Shaping a nanobody against a Prevotellaceae acyltransferase

The nanobody covers a patch of strands and loops on an acyltransferase from Prevotellaceae. The surface mixes phenylalanine, valine and leucine with polar and acidic side chains, and takes in the C-terminal stretch of the chain shown. All structures and outcomes here are computed predictions, not measurements.

Target sequence: MRLIGIKIGKNAHIGANVTITMNCVLLTHYLTPHKDGNLTYDTGKLTIGNDVFIGANSVIATPVTIGDNVVIAAGSVVTRNIPSNCLVGGVPARVLRNFVVDK

Starting nanobody: QVQLQESGGGLVQAGGSLRLSCAASGRTSSLYIMGWFRQAPGKEREFVAAVNLRSGKRYYADSVKGRFTISRDNAKNTVFLQMNSLKPEDTAVYYCAGSRLPMPILLEGEVDYWGKGTQVTVSS

A model of the two together, with the target as the first chain:
Amino acid sequence: MRLIGIKIGKNAHIGANVTITMNCVLLTHYLTPHKDGNLTYDTGKLTIGNDVFIGANSVIATPVTIGDNVVIAAGSVVTRNIPSNCLVGGVPARVLRNFVVDK
Amino acid sequence: QVQLQESGGGLVQAGGSLRLSCAASGRTSSLYIMGWFRQAPGKEREFVAAVNLRSGKRYYADSVKGRFTISRDNAKNTVFLQMNSLKPEDTAVYYCAGSRLPMPILLEGEVDYWGKGTQVTVSS
């Protein structure tokens, strides 16, 4: 049985021990502009690793890869991939602190 | 409903070691993570180490990597902080902290229970 906090169709993979708190928005789609002036509605894959905590009122604003052992502070807007073993926060979110995980 | 009690603080020479203990009592089954913060005079309280009580995973601030080890005794609801190779900058009041939320490190704003703190002083 997988532990996930939010179901997200087939365009997302969420690892074990992921906590997504209230009022979070996680996007798997985006618009792609082209040189001929057309827009396409494209789908990316949202990947969230293991042991991730997403603070309240946070937005994953585009399909990104989020590593393992990540804390996203409340009210953050994530626009880029997040490496493992860090705390991120802000609008746009940036790495605020790295930490060490002992195996 | 959960009480945290630290012990083991004191005075030690630089390069020495200390072991802090934190005993949890009350409704301890609600805790997901326990750990340690510290506050030096004139500085903000900072994360030191944490252990997830469900998985046993351990997390450390970069500043203590390789020198501090967090561990637990599930039978006694006790968490330990072994501090080796102590430096004067490790001088602080050390606080035990616990949370009902399963997060990798403890965020100060998400701590549900605090201990009273124990002084650690490292002399040069």
């Amino acid at each position: 049985m997988r532990l996930i906090g939010i179901k997200i169709g087939k365009n997302a993979h969420i690892g074990a021990n992921v906590t997504i708190t209230m009022n979070c928005v996680l996007l798997t789609h985006y618009l792609t502009p082209h040189k001929d002036g057309n827009l396409t509605y494209d789908t990316g894959k949202l990947t969230i690793g293991n042991d991730v905590f997403i603070g309240a009122n946070s937005v994953i604003a585009t399909p990104v890869t989020i590593g393992d052992n990540v804390v996203i502070a409340a009210g953050s807007v994530v626009t880029r991939n997040i490496p493992s073993n860090c705390l991120v926060g802000g609008v746009p979110a940036r790495v605020l602190r790295n930490f060490v995980v002992d195996k | 409903q959960v009480q945290l009690q630290e012990s083991g603080g004191g005075l030690v020479q630089a390069g020495g070691s200390l072991r802090l203990s934190c005993a949890a009592s009350g409704r301890t089954s609600s805790l997901y993570i326990m750990g340690w913060f510290r506050q030096a005079p004139g500085k903000e309280r900072e994360f030191v180490a944490a252990v997830n009580l469900r998985s046993g995973k351990r997390y450390y601030a970069d500043s203590v990597k390789g020198r501090f080890t967090i561990s637990r005794d599930n039978a006694k609801n006790t968490v330990f902080l072994q501090m080796n190779s102590l430096k004067p900058e490790d001088t602080a009041v050390y606080y035990c902290a616990g949370s009902r939320l399963p997060m990798p490190i403890l965020l100060e704003g998400e701590v549900d229970y605090w201990g009273k703190g124990t002084q650690v002083t490292v002399s040069s």

Numbering runs sequentially along each chain, not by an antibody scheme. The binder meets the target mainly through its CDR2 and CDR3 loops. Each candidate makes replacements in the working design, the best binder so far. Residues belong to the binder unless marked as the target's.

1. Problem: Arg54 in CDR2 has no steady contact, while Ile105 in CDR3 rests on target Phe99. Is Arg54Lys with Ile105Ala an upgrade for binding? Solution: Yes, it is a predicted upgrade, and both are carried forward. Ala105 still meets target Phe99, and Lys57, Pro104 and Leu107 now reach target Lys103, Asp51 and Ala73, respectively. The smaller alanine may let the loop settle, though Lys54, still without steady contact, could contribute.

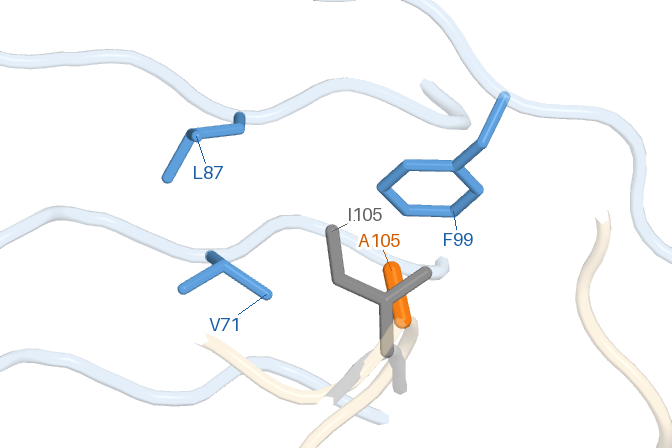
Ile105Ala, with the old side chain gray, the new one orange, and target Val71, Leu87 and Phe99 blue. Throughout, dashed lines are the polar contacts of just the one model drawn; the text goes by what most predictions agree on, which may be fewer bonds.

2. Problem: Lys57 in CDR2 forms a salt bridge with target Asp51, hydrogen-bonds to target Asn69 and touches target Val101 and Lys103. Leu107 in CDR3 lies against target Val71, Ala73 and Leu87. Which tag fits Lys57Leu with Leu107Gln: better, worse or tie? Solution: Far worse, as predicted. No reliable bound arrangement emerges. Removing a charge pair and putting an amide on a nonpolar patch could both hurt.

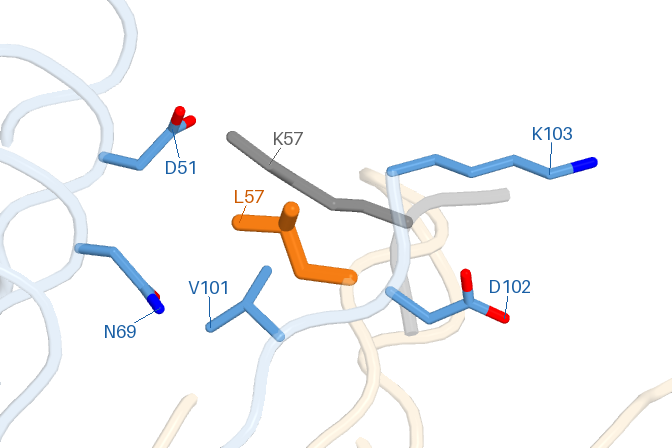
Lys57Leu beside target Asp51, Asn69, Val101 and Lys103.

3. Problem: Lys54 has no steady partner, and Ala105 touches target Phe99. What is the net effect of Lys54Arg with Ala105Asp? Solution: A large net loss in predicted binding. The binder cannot be placed with confidence. Arg54 merely restores the starting residue, so suspicion falls on a carboxylate pressed against a nonpolar ring.

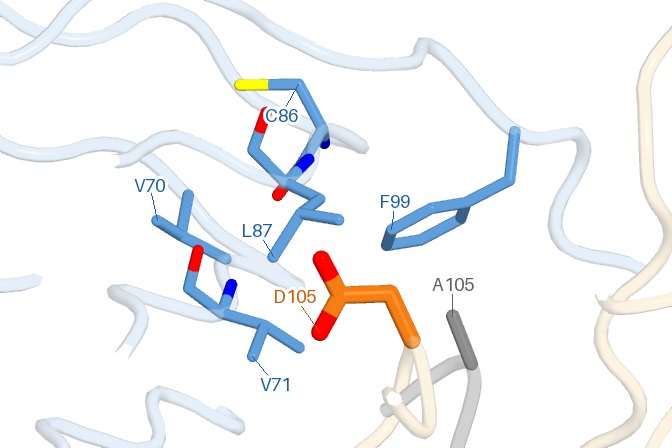
Ala105Asp laid onto the working design's pose, near target Val71, Leu87 and Phe99.

4. Problem: Lys57 bonds with target Asp51 and Asn69, and Glu110 in CDR3 leans on target Phe53. Is Lys57Leu with Glu110Gln expected to enhance or reduce affinity? Solution: It is expected to reduce it sharply. Leu57 touches only target Lys103, Tyr59 and Pro104 lose target Phe99, and Gln110 still meets target Phe53. The missing lysine bonds are a plausible cause, although neither replacement is isolated.

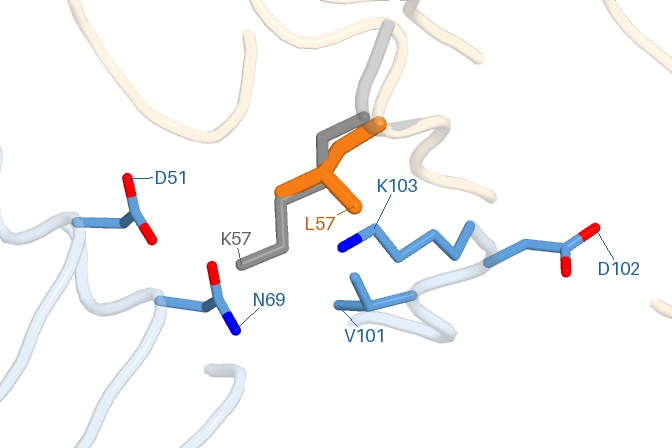
Lys57Leu among target Asp51, Asn69, Val101 and Lys103.

5. Problem: Arg58 in CDR2 lies against target Asp102, making a backbone hydrogen bond and a salt bridge, while Glu110 touches target Phe53. Is Arg58Trp with Glu110Asp an upgrade? Solution: No, it is a steep predicted downgrade. The binder's position becomes uncertain. Tryptophan cannot form the salt bridge and aspartate has less reach than glutamate, so either may be responsible.

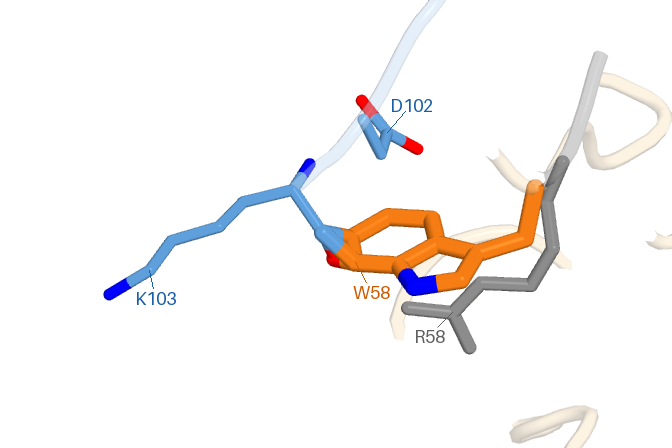
Arg58Trp beside target Asp102 and Lys103.

6. Problem: Ile33 in CDR1 makes no lasting contact, and Leu107 covers target Val71, Ala73 and Leu87. Is Ile33Asp with Leu107Ile better, worse or a tie? Solution: Better in the prediction, and both join the working design. Ile107 keeps target Val71 and Leu87 but gives up Ala73, while Asp33 finds no steady partner. Isoleucine preserves the nonpolar match, but the contacts do not explain the gain.

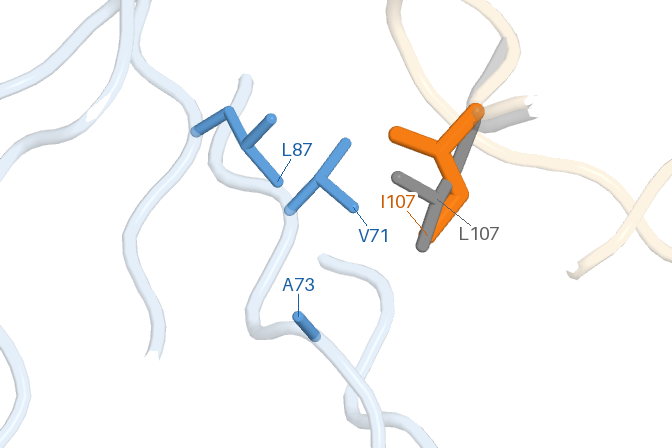
Leu107Ile against target Val71, Ala73 and Leu87.

7. Problem: Tyr59 in CDR2 nestles against target Asn69, Phe99 and Val101. What is the net effect of Tyr59Glu? Solution: A large net loss in modelled binding. No dependable complex is found. A flexible, charged side chain is probably a poor substitute for a broad ring on this largely nonpolar spot.

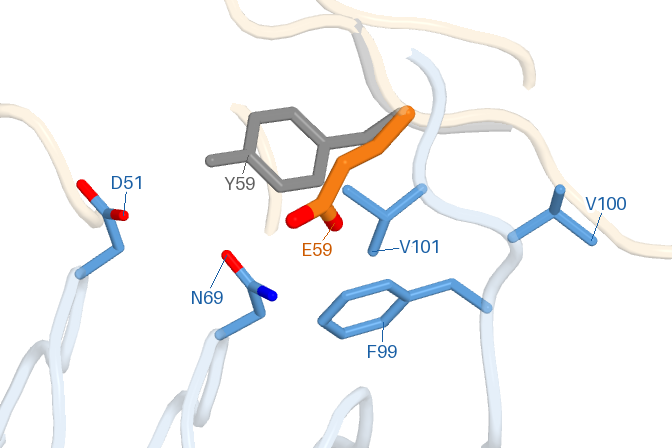
Tyr59Glu laid onto the working design's pose, near target Asp51, Asn69, Phe99 and Val101.

8. Problem: With Tyr59 spanning target Asn69, Phe99 and Val101, is Tyr59Val expected to enhance or reduce affinity? Solution: It is expected to reduce it. Val59 retains target Phe99 and Val101 but misses Asn69. Valine seems to suit the nonpolar part of the site while lacking tyrosine's reach.

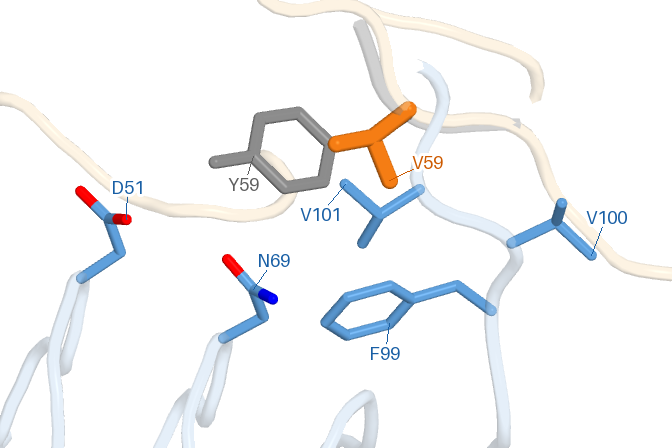
Tyr59Val beside target Asn69, Phe99 and Val101.

9. Problem: Tyr59 touches target Asn69, Phe99 and Val101, and Ile107 touches target Val71 and Leu87. Is Tyr59Ser with Ile107Trp an upgrade? Solution: No, it is a severe computed downgrade. The bound geometry is unresolved. Serine may leave a gap at one site, and tryptophan may crowd the other.

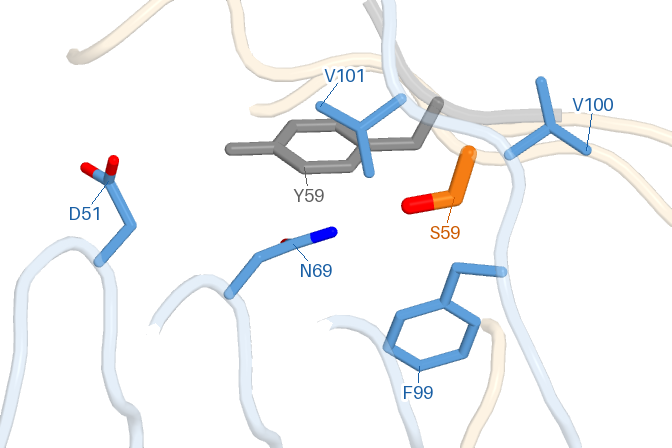
Tyr59Ser near target Asn69, Phe99 and Val101.

10. Problem: Gly56 in CDR2 lacks a steady contact, and Pro102 in CDR3 grazes target Thr19 and Phe53. Which tag fits Gly56Gln with Pro102Asp: better, worse or tie? Solution: Worse, by prediction. Gln56 gains no partner, and Asp102 adds only a faint contact with target Arg2. Lys57, Pro104 and Glu110 lose target Val101, Phe99 and Phe53, respectively. Glycine and proline have unusual backbone preferences, so replacing them may reshape the loops.

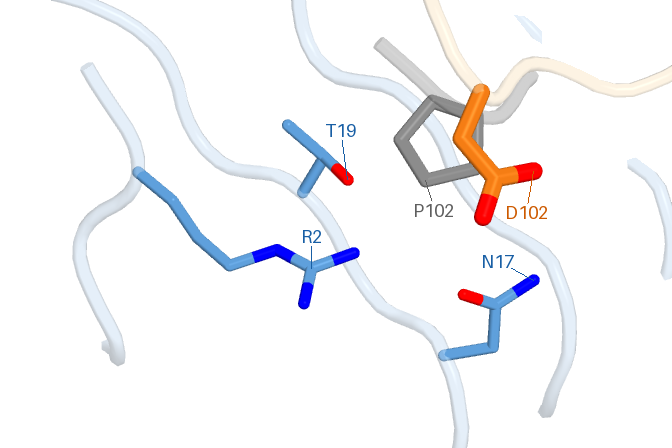
Pro102Asp near target Arg2, Asn17 and Thr19.

11. Problem: The Tyr59 side chain sits against target Asn69, Phe99 and Val101. What is the net effect of Tyr59Leu? Solution: A heavy net loss in predicted binding. The binder has no trustworthy placement. Nonpolar character alone appears insufficient here, though the contacts do not show why leucine fares worse than valine.

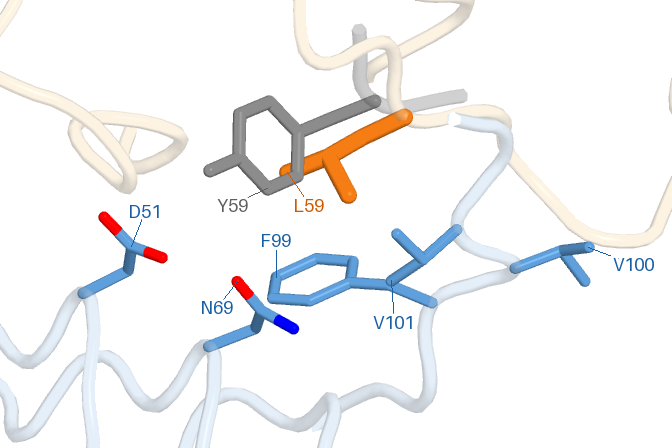
Tyr59Leu beside target Asn69, Phe99 and Val101.

12. Problem: Glu110 rests on target Phe53. Is Glu110Thr expected to enhance or reduce affinity? Solution: It is expected to reduce it. Thr110 makes no steady contact. Glutamate's methylene groups can lie against a ring, and the short, branched threonine probably cannot reach this one.

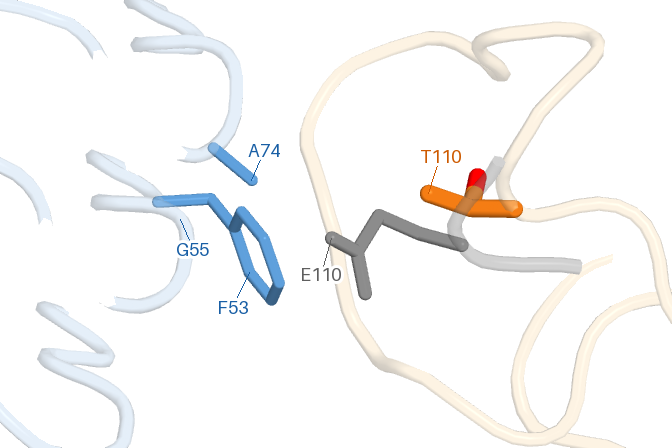
Glu110Thr near target Phe53, Gly55 and Ala74.

13. Problem: Arg58 holds target Asp102 through both backbone and side chain, and Glu110 meets target Phe53. Is Arg58Gln with Glu110Ile an upgrade? Solution: No, it is a major predicted downgrade. No convincing complex results. A lost charge pair, a poorer fit against target Phe53, or both could account for it.

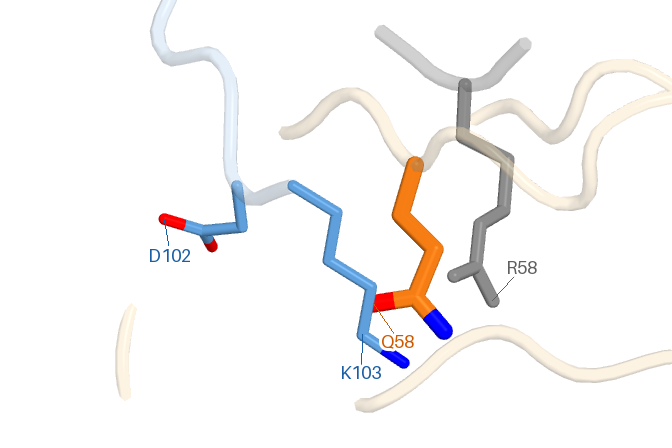
Arg58Gln beside target Asp102 and Lys103.

14. Problem: Pro102 brushes target Thr19 and Phe53, while Ile107 lies on target Val71 and Leu87. Is Pro102Gly with Ile107Thr better, worse or a tie? Solution: Worse, as modelled. Both positions keep their partners, and Gly102 also skims target Arg2, so the contacts offer little explanation. A looser loop or a hydroxyl on the nonpolar patch might be the cost.

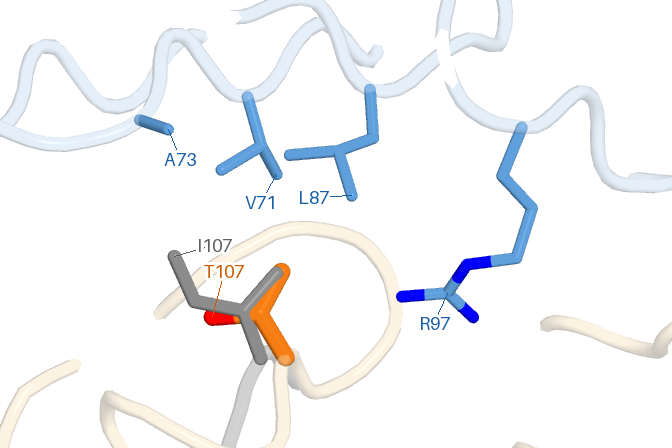
Ile107Thr among target Val71, Ala73, Leu87 and Arg97.

15. Problem: Tyr59 covers target Asn69, Phe99 and Val101. What is the net effect of Tyr59His? Solution: A large net loss in computed binding. Where the binder sits is left uncertain. Histidine is aromatic, but its smaller, more polar ring apparently cannot stand in for tyrosine.

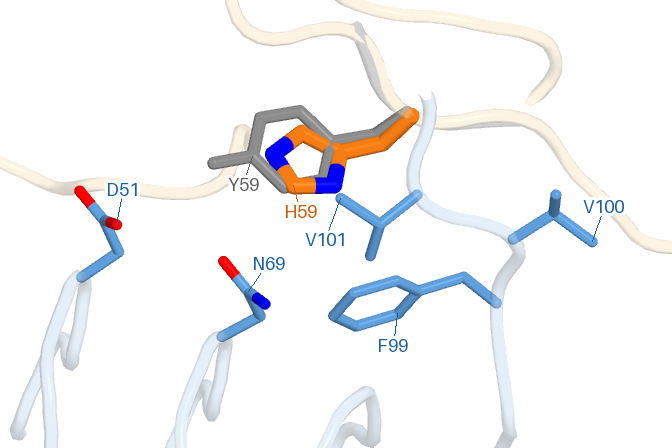
Tyr59His laid onto the working design's pose, near target Asn69, Phe99 and Val101.

16. Problem: Glu110 lies along target Phe53. Is Glu110Asp expected to enhance or reduce affinity? Solution: It is expected to reduce it greatly. Asp110 only grazes the ring. The charge is unchanged, which suggests that length matters, although contact alone does not explain why aspartate fares worse than threonine. This replacement may also be enough to explain candidate 5.

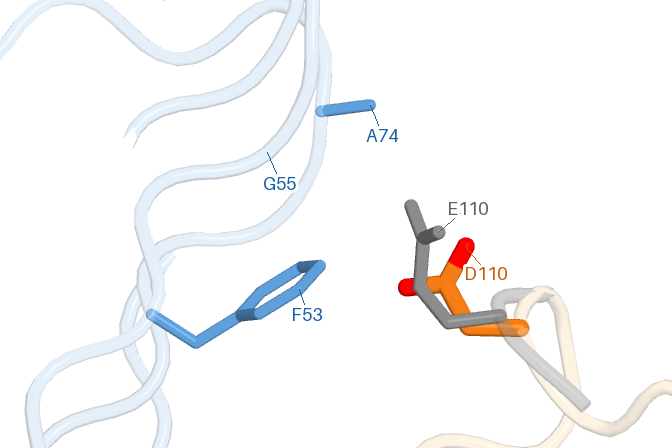
Glu110Asp near target Phe53, Gly55 and Ala74.

17. Problem: Tyr59 meets target Asn69, Phe99 and Val101, and Leu101 in CDR3 meets target Phe53. Is Tyr59Val with Leu101Met an upgrade? Solution: No, it is a predicted downgrade. Met101 keeps target Phe53 and adds Thr21, but Val59 misses target Asn69 and Pro104 loses target Phe99. The result resembles Tyr59Val alone, so methionine does not appear to compensate.

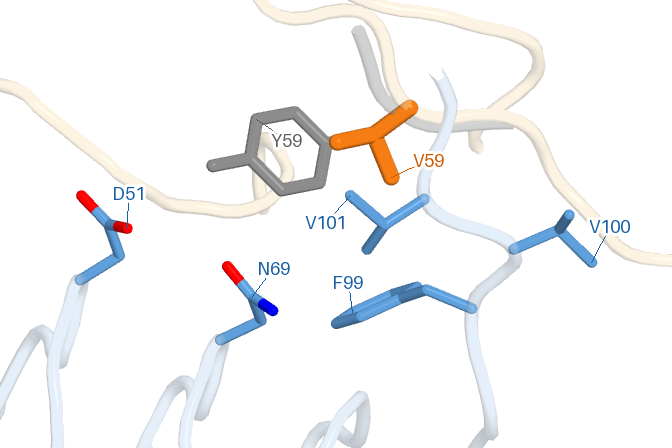
Tyr59Val among target Asn69, Phe99 and Val101.

18. Problem: Tyr32 in CDR1 makes only glancing contact with target Arg2. Which tag fits Tyr32Ala: better, worse or tie? Solution: Better in the prediction, and it is kept. Ala32 has no steady contact, so the interface gives no direct explanation. Removing a bulky ring may help the neighbouring loops settle.

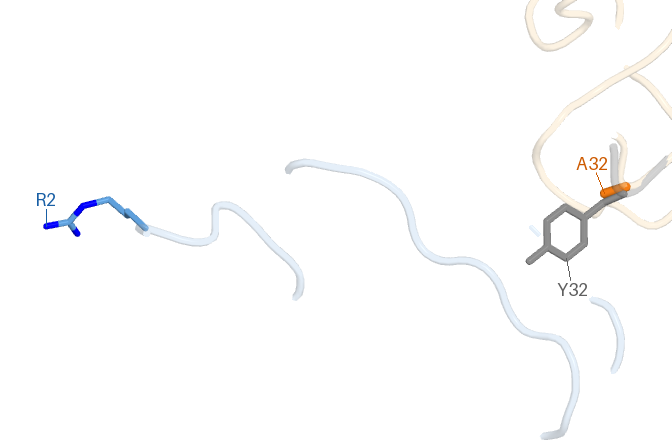
Tyr32Ala near target Arg2.

The best design overall is candidate 18, which carries Tyr32Ala, Ile33Asp, Arg54Lys, Ile105Ala and Leu107Ile. It is predicted to bind far better than the starting nanobody, and its interface is modelled with confidence.

Final nanobody: QVQLQESGGGLVQAGGSLRLSCAASGRTSSLADMGWFRQAPGKEREFVAAVNLKSGKRYYADSVKGRFTISRDNAKNTVFLQMNSLKPEDTAVYYCAGSRLPMPALIEGEVDYWGKGTQVTVSS

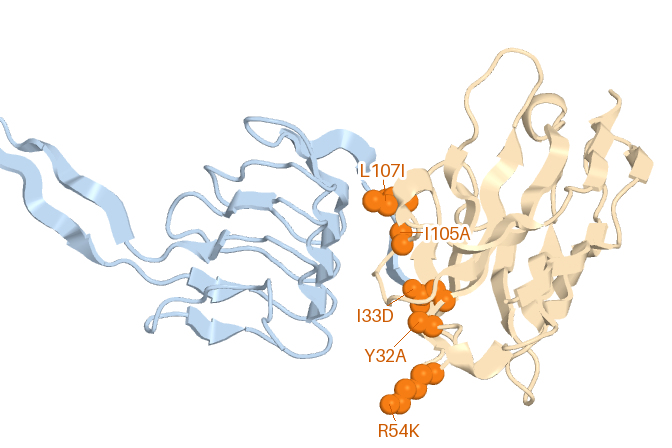
The whole final complex, with the target pale blue, the binder pale orange and side chains that differ from the start as orange spheres.

In CDR2, the predictions favor Lys57 bonding to target Asp51 and Asn69, and tyrosine at 59 across target Asn69, Phe99 and Val101. Arg58 and framework Tyr60 make backbone hydrogen bonds to target Asp102 and Val100, respectively, and framework Lys65 also touches that valine. Whether 58 needs arginine remains open, since it is never replaced alone.

In CDR3, they favor nonpolar contact. Leu101, Met103 and the long side chain of Glu110 gather on target Phe53, Pro104 and a small Ala105 meet target Phe99, and Ile107 covers target Val71 and Leu87. Away from the main contacts, alanine is preferred to tyrosine at 32. The replacements at 33, 54, 105 and 107 are supported only in pairs.

The predictions argue against replacing Tyr59 or shortening Glu110. On the weaker evidence of paired replacements, they also discourage removing the positive charge at 57, putting polar or very bulky side chains at 105 or 107, and disturbing Gly56 or Pro102.